A nanobody against a MoaD/ThiS family protein

The surface this nanobody covers is a face of the β-sheet of a MoaD/ThiS family protein from Chloroflexota, together with the loops and short stretches of helix around it. Aromatic side chains lie exposed on the strands, with charged and polar groups nearby. All the structures and binding outcomes described here come from computation, and none has been measured.

The target sequence: MQVNFYADLRPLAGGKTVDLNVSAPVTARQALASITRTRPALAEKIWTASGELYDHIHVFINGRQSVFLPQGMETPVQAEDTLDVFPPVGGGSER

The starting nanobody: EVQLVESGGGLVQAGGSLRLSCVASGITIEDYALAWYRQPPGNERDWVATIIEERTRYADSVKGRFTVSRDNAKNTLYLQMNSLEPEDTATYYCWDVFHEIWGQGTLVTVSS

Here is the predicted structure of the unmutated complex.
């Protein structure tokens, strides 16, 4: 499956697209966690210290934003599926 | 500063066509994920279509009948709706994920 990263996430991911080999059903959360496990700078932008997805990180599952899906990030994904991961707007504000 | 304005809605008979427009200001739509959602009367908003860069995705209920496109020079997102059915009656919104804003919506009414 393909996971695409946008804006300032791209250099942290090593490019726009990371290919992830999946052979069994995994969730969108598990797929993203698998990619960030070997990419600590990317993981710091995506996950809180407690391991939760930051509210300002937007994940699309086959074109649908995860927060509008019934299962959210627990939505099952397959090898043909695509994730798109967007960071917050670069505005200089912290918190 | 960031605004999305939908237009092109109206009353149409079943089997007809409409083209909706969403004009963006304060963003460059080429680099952003933009989507069409619709809210049928008395129901929740449902996803219709998304465009991310050059890739498009559609809800199963509209696949083959609706086409999303964009004109980057005009900073405008389009939804071409063909073979309209009464079940397509809804207020149609464009959605900018990045700024978390909706447009004001444009009403489409499909009569039988």

Numbering runs sequentially along each chain, with no antibody scheme. In the starting model, the binder's A33 in CDR1 sits against target F60 and F86. CDR2 reaches from the target's N62–G63 loop across to Y6, D84, R10 and K16, while CDR3 lies along target H58, Q65 and V89. From the binder's framework, W47 meets target G63 and R64, and Y37 and W102 meet target F68. Each step mutates the reference, the best design so far, and is compared with it.

The first step, T to I at position 50, is predicted to weaken binding. This CDR2 threonine rests on target F60 and G63 and hydrogen bonds to the G63 backbone. Isoleucine keeps the branched shape but replaces the hydroxyl with more hydrocarbon, which could leave that backbone without a partner. The variant has no reliable pose in which to check this.

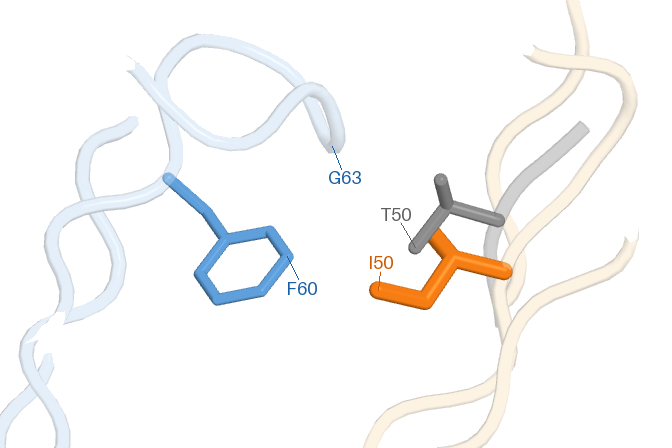
T to I at position 50 beside target F60 and G63, with the old side chain gray, the new one orange and target residues blue. Only one of the repeated predictions is pictured each time, with dashes for its possible hydrogen bonds; the text counts only contacts that most of the models share.

Step 2 combines I to T at position 52 with H to F at position 99, and gives a large predicted loss. I52, in CDR2, lies against target Y6, F60, D84 and F86, whereas H99, in CDR3, only grazes target V89. Putting a smaller, polar residue among those rings seems the likelier cause, but the mutations come together and the complex cannot be modelled with confidence.

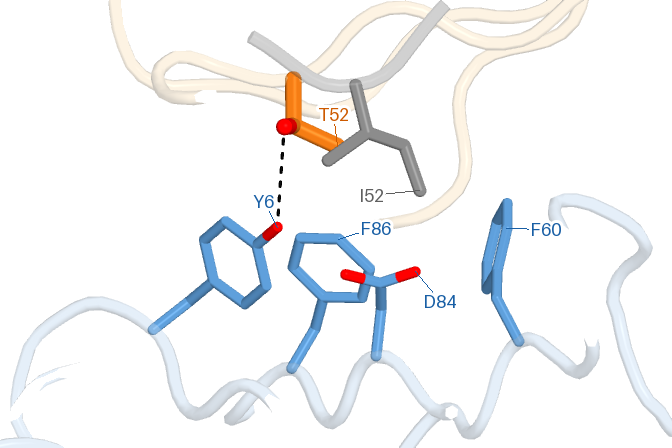
I to T at position 52, with target Y6, F60, D84 and F86.

With F to M at position 98, predicted affinity is essentially unchanged. The CDR3 phenylalanine contacts target V89, and the flexible methionine reaches F86 and P87 as well. The wider contact brings no evident benefit, and the ring appears dispensable. The reference keeps F98.

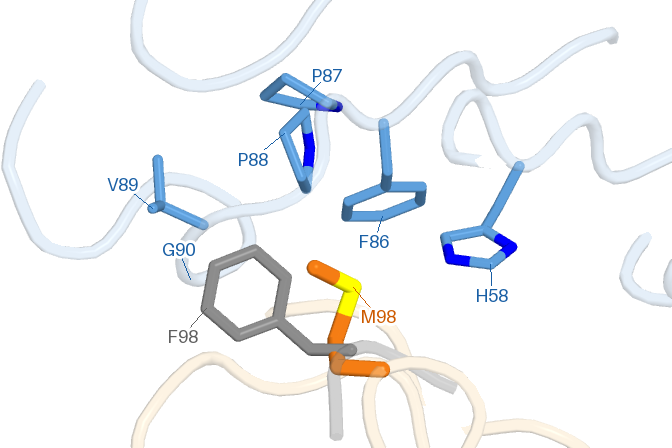
F to M at position 98, with target H58, F86 and P87 through G90.

Step 4 is A to F at position 33, and the variant is predicted to bind much more weakly. Alanine presents just a methyl group to target F60 and F86. Another aromatic ring might seem a natural partner for them, but no convincing pose emerges, and I suspect there is simply no room.

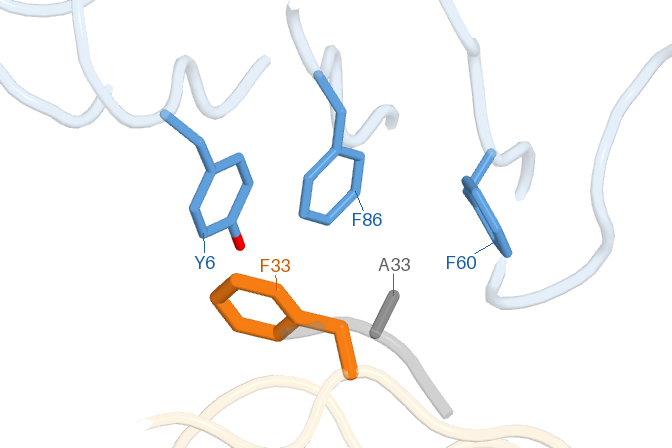
A to F at position 33, with target Y6, F60 and F86.

Changing E to R at position 53 decreases predicted affinity. The CDR2 glutamate leans on target Y6 and forms salt bridges with R10 and K16. Arginine would bring a positive charge to an already positive patch, so repulsion is a reasonable inference, although its placement is uncertain.

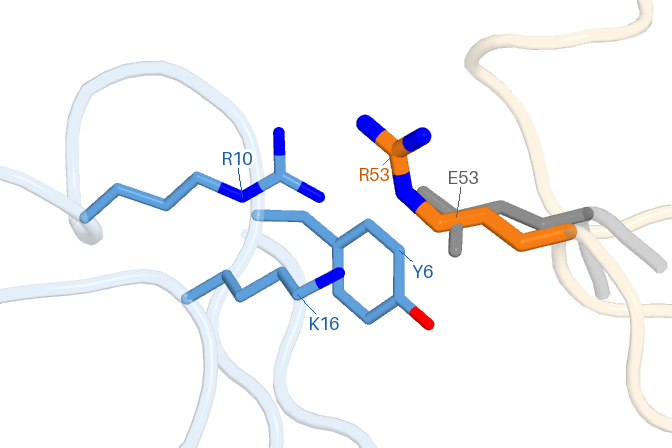
E to R at position 53, with target Y6, R10 and K16.

Step 6 pairs A to L at position 33 with F to I at position 98, and is inferior by the score. The original residues contact target F60 and F86, and target V89, respectively; the new ones have no dependable pose. Crowding at 33 would agree with the phenylalanine result, but a contribution from I98 cannot be excluded.

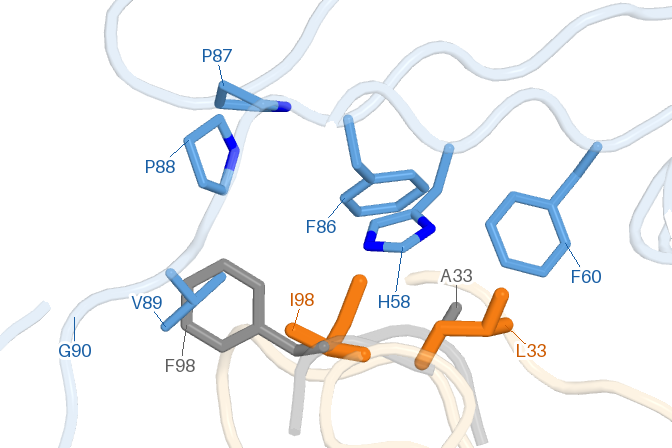
A to L at position 33 and F to I at position 98, near target H58, F60, F86 and V89.

T to N at position 50 gives a predicted loss, again without a trustworthy pose. Asparagine can hydrogen bond, so polarity alone is apparently not enough to replace threonine at the target's G63 backbone. Taken with isoleucine, this suggests that the site wants a small side chain with its polar group in just that place. The starting design remains the reference.

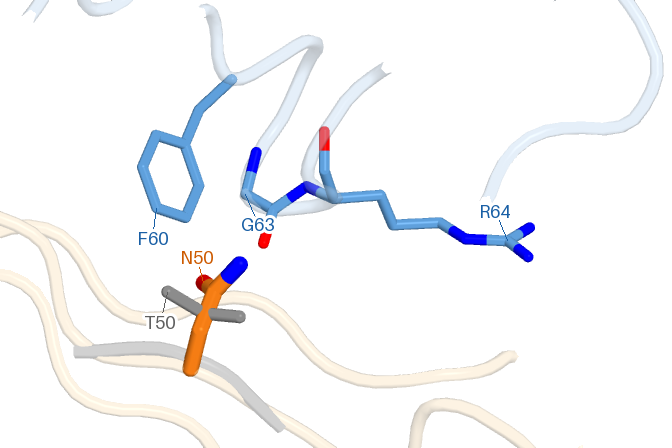
T to N at position 50, laid onto the earlier design's pose, with target F60, G63 and R64.

Step 8 makes R to H at position 57 and F to N at position 98, and the pair is predicted to strengthen binding. In CDR2, histidine keeps arginine's contact with target N62 and G63 and adds a hydrogen bond to the N62 backbone. N98 still touches target V89, as the binder's Y32 now does too. A compact ring bonding to an exposed loop backbone is an appealing explanation, but neither mutation is tested alone. Both enter the reference.

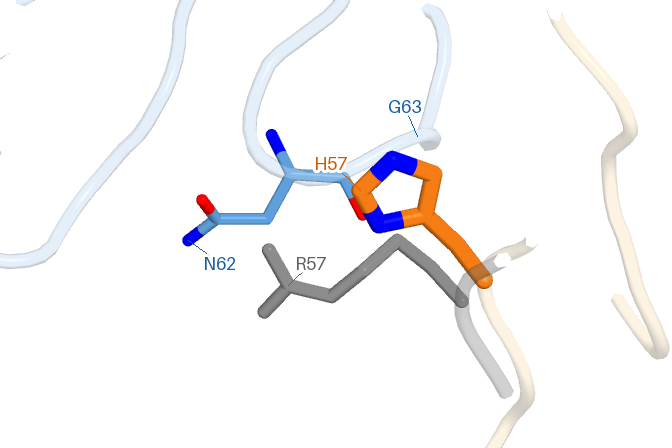
R to H at position 57, with target N62 and G63.

Predicted affinity increases with V to P at position 97, which is carried forward. The CDR3 valine touches target H58, F60 and Q65, while proline touches only F60, so the contacts do not explain the gain. Proline restricts the backbone and may steady the loop, though that is conjecture.

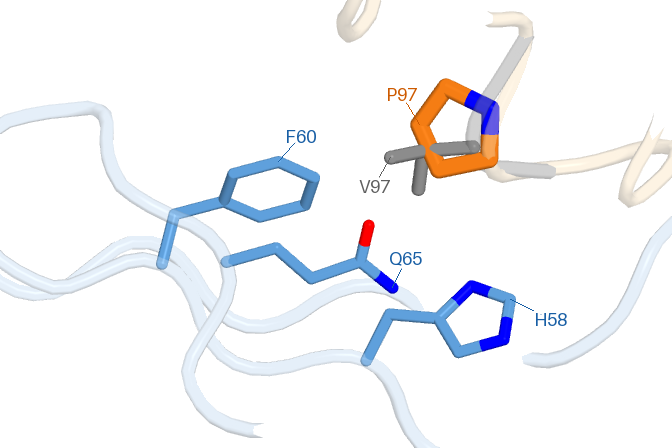
V to P at position 97, with target H58, F60 and Q65.

In step 10, W to I at position 95 is predicted to weaken binding. This CDR3 tryptophan hydrogen bonds to target Q65 and rests on F68; isoleucine, shorter and with no side-chain donor, makes no lasting contact. The binder's N98 picks up a hydrogen bond to target H58 and contact with F86, but its Y32 and I52 lose F86, and its W47 loses G63. The indole probably helps seat the whole binder, and it stays.

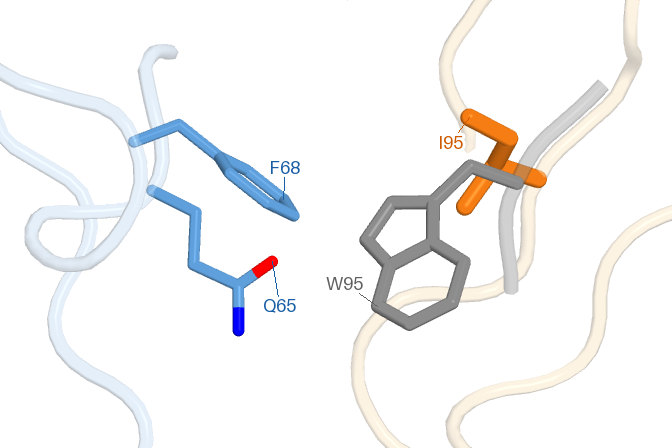
W to I at position 95, with target Q65 and F68.

P to H at position 97 yields a design predicted to bind more tightly, and it becomes the reference. Where proline meets only target F60, histidine lies against H58, F60 and F86 and hydrogen bonds to H58 through both side chain and backbone. A polar ring suits this mixed aromatic and polar spot, and leaving proline also restores a backbone NH. These interactions plausibly outweigh any rigidity given up.

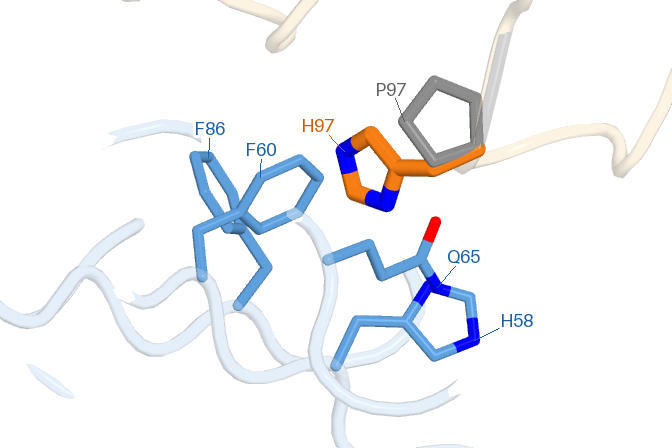
P to H at position 97, with target H58, F60, Q65 and F86.

Step 12, E to Q at position 100, is inferior by the score. The CDR3 glutamate sits against target H58, whereas glutamine only brushes H58 and Q65. The binder also loses the W95 hydrogen bond to target Q65, the H97 backbone bond to target H58, and the W47 contact with target G63. Since the side chains are nearly the same size, the carboxylate seems to matter for holding this arrangement, even without a modelled salt bridge.

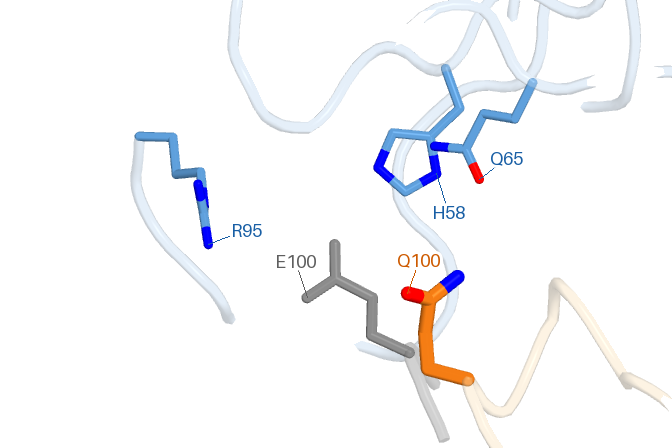
E to Q at position 100, with the target's H58, Q65 and R95.

A to I at position 33 sharply decreases predicted affinity. Isoleucine still contacts target F60 and F86, as alanine does, and the damage shows elsewhere: binder Y37 leaves target F68, W47 leaves G63, and W95 loses its bond to Q65. I read this as extra bulk propping the two surfaces apart.

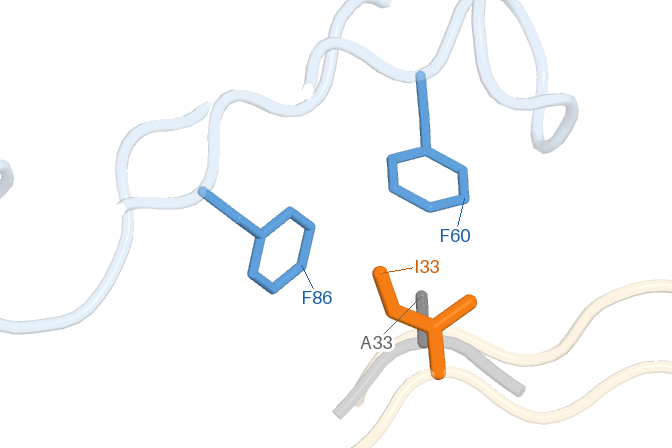
A to I at position 33, with target F60 and F86.

Step 14, D to G at position 31, makes no appreciable difference to the score. Both residues at this CDR1 position are in only marginal contact with target F86, so removing the side chain presumably takes little from the interface. The reference retains aspartate.

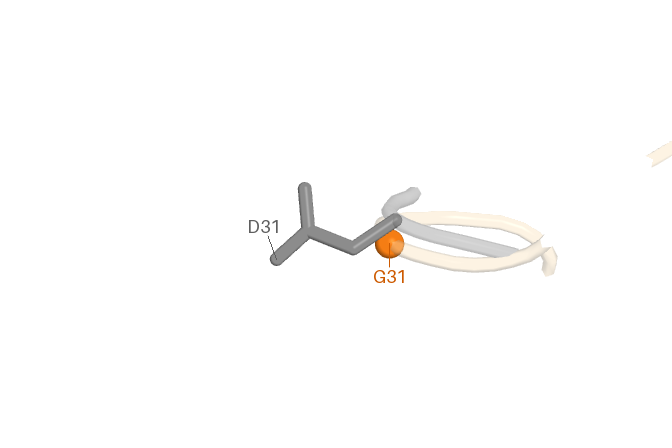
D to G at position 31, with no target residue close enough to be drawn.

A large predicted loss follows R to E at position 55. The CDR2 arginine hydrogen bonds to target Y6 and forms a salt bridge with D84. Glutamate instead puts a negative charge close to D84, and the binder's H97 loses its backbone bond to target H58. Repulsion between the carboxylates is the likely cause.

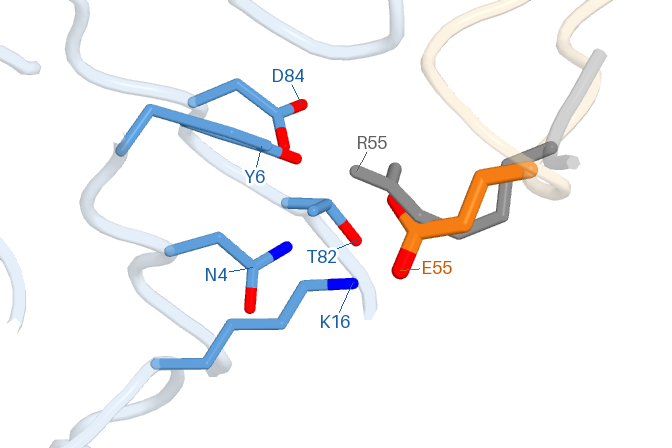
R to E at position 55, with target N4, Y6, K16, T82 and D84.

R to K at position 55 leaves predicted binding about level. Lysine makes neither of arginine's bonds to target Y6 and D84, and only skims T82. Those bonds therefore look less important than the model suggests, and glutamate's penalty probably comes mostly from its charge. Arginine stays in the reference.

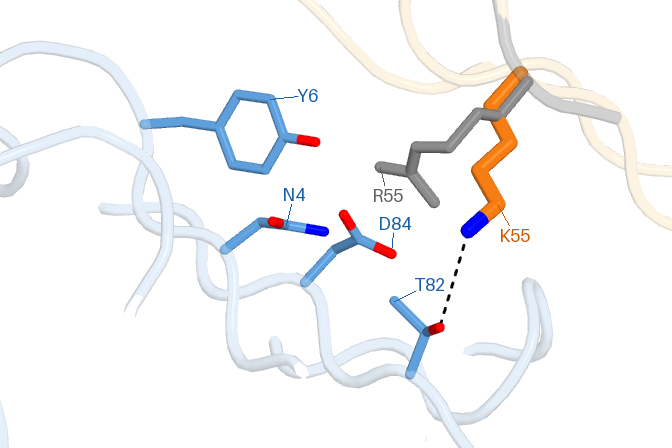
R to K at position 55, with target N4, Y6, T82 and D84.

Step 17, A to P at position 33, is predicted to weaken binding. Proline keeps alanine's contacts with target F60 and F86. The binder's H97, however, trades target F86 for Q65 and loses its backbone bond to H58, while W95 loses its bond to Q65. Even this modest increase in size, perhaps along with the backbone constraint, seems to disturb the fit.

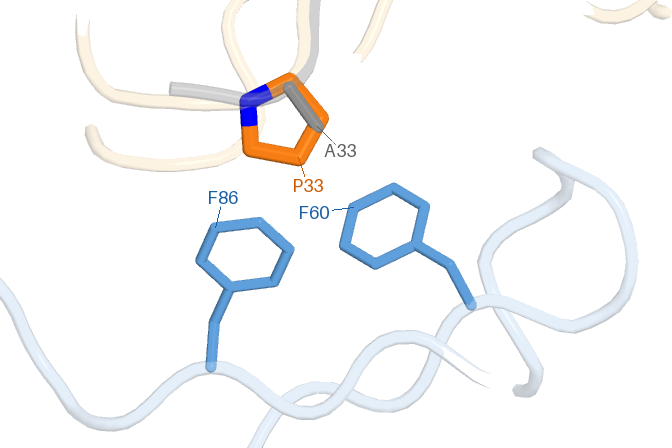
A to P at position 33, with target F60 and F86.

Y to F at position 32 scores about the same as the reference and is not adopted. Either CDR1 ring rests on target V89, a nonpolar contact that appears to have no need of the hydroxyl.

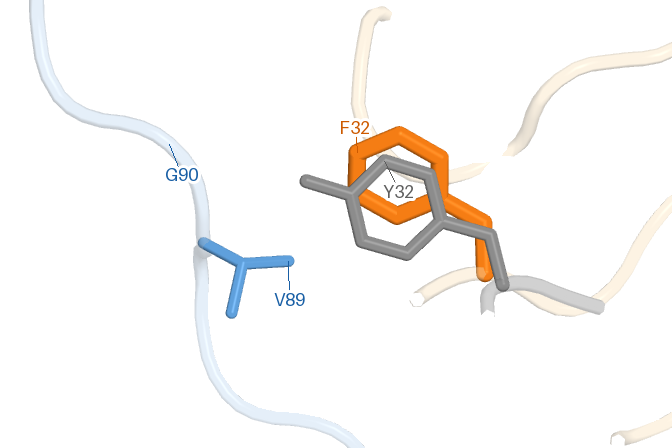
Y to F at position 32, with target V89 and G90.

The best design overall is the one from step 11, which differs from the start by H57, H97 and N98. It is predicted to bind much more tightly than the starting nanobody, although its modelled interface carries only moderate confidence.

Its sequence: EVQLVESGGGLVQAGGSLRLSCVASGITIEDYALAWYRQPPGNERDWVATIIEERTHYADSVKGRFTVSRDNAKNTLYLQMNSLEPEDTATYYCWDHNHEIWGQGTLVTVSS

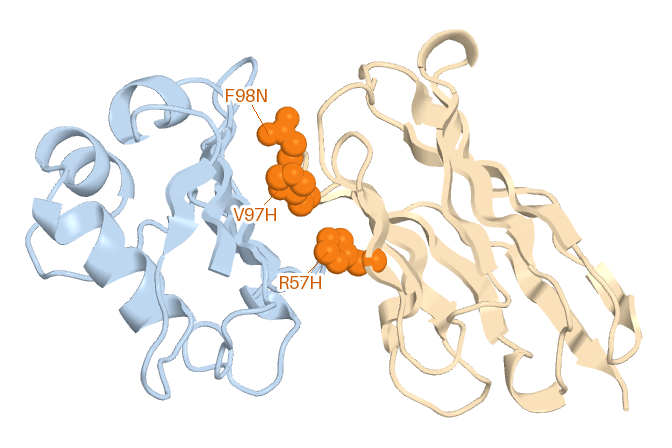
The whole final complex, with the target pale blue, the binder pale orange and the side chains that differ from the start as orange spheres.

For this target, the predictions favor a close fit over the F60 and F86 rings. The binder's position 33 should stay as small as alanine, since every larger residue tried there appears in a design with lower predicted affinity. Histidine is preferred at binder position 97, where it combines ring contacts with hydrogen bonds to target H58. Nearby, the binder does best with tryptophan at 95 for target Q65 and F68, and glutamate at 100 against H58; shrinking the former or neutralizing the latter is best avoided.

In CDR2, the predictions favor threonine at 50 for the target's G63 backbone and, less certainly, a hydrophobic residue at 52 and histidine at 57, both changed only in pairs. Charges should complement the target: an acid at 53 facing R10 and K16, and arginine or lysine at 55 near D84, with reversal at either position predicted to weaken binding. Binder positions 31, 32 and 98 look more forgiving. Throughout, a side chain is best judged by what it does to the whole interface, because it can keep its own contacts while its neighbors lose theirs.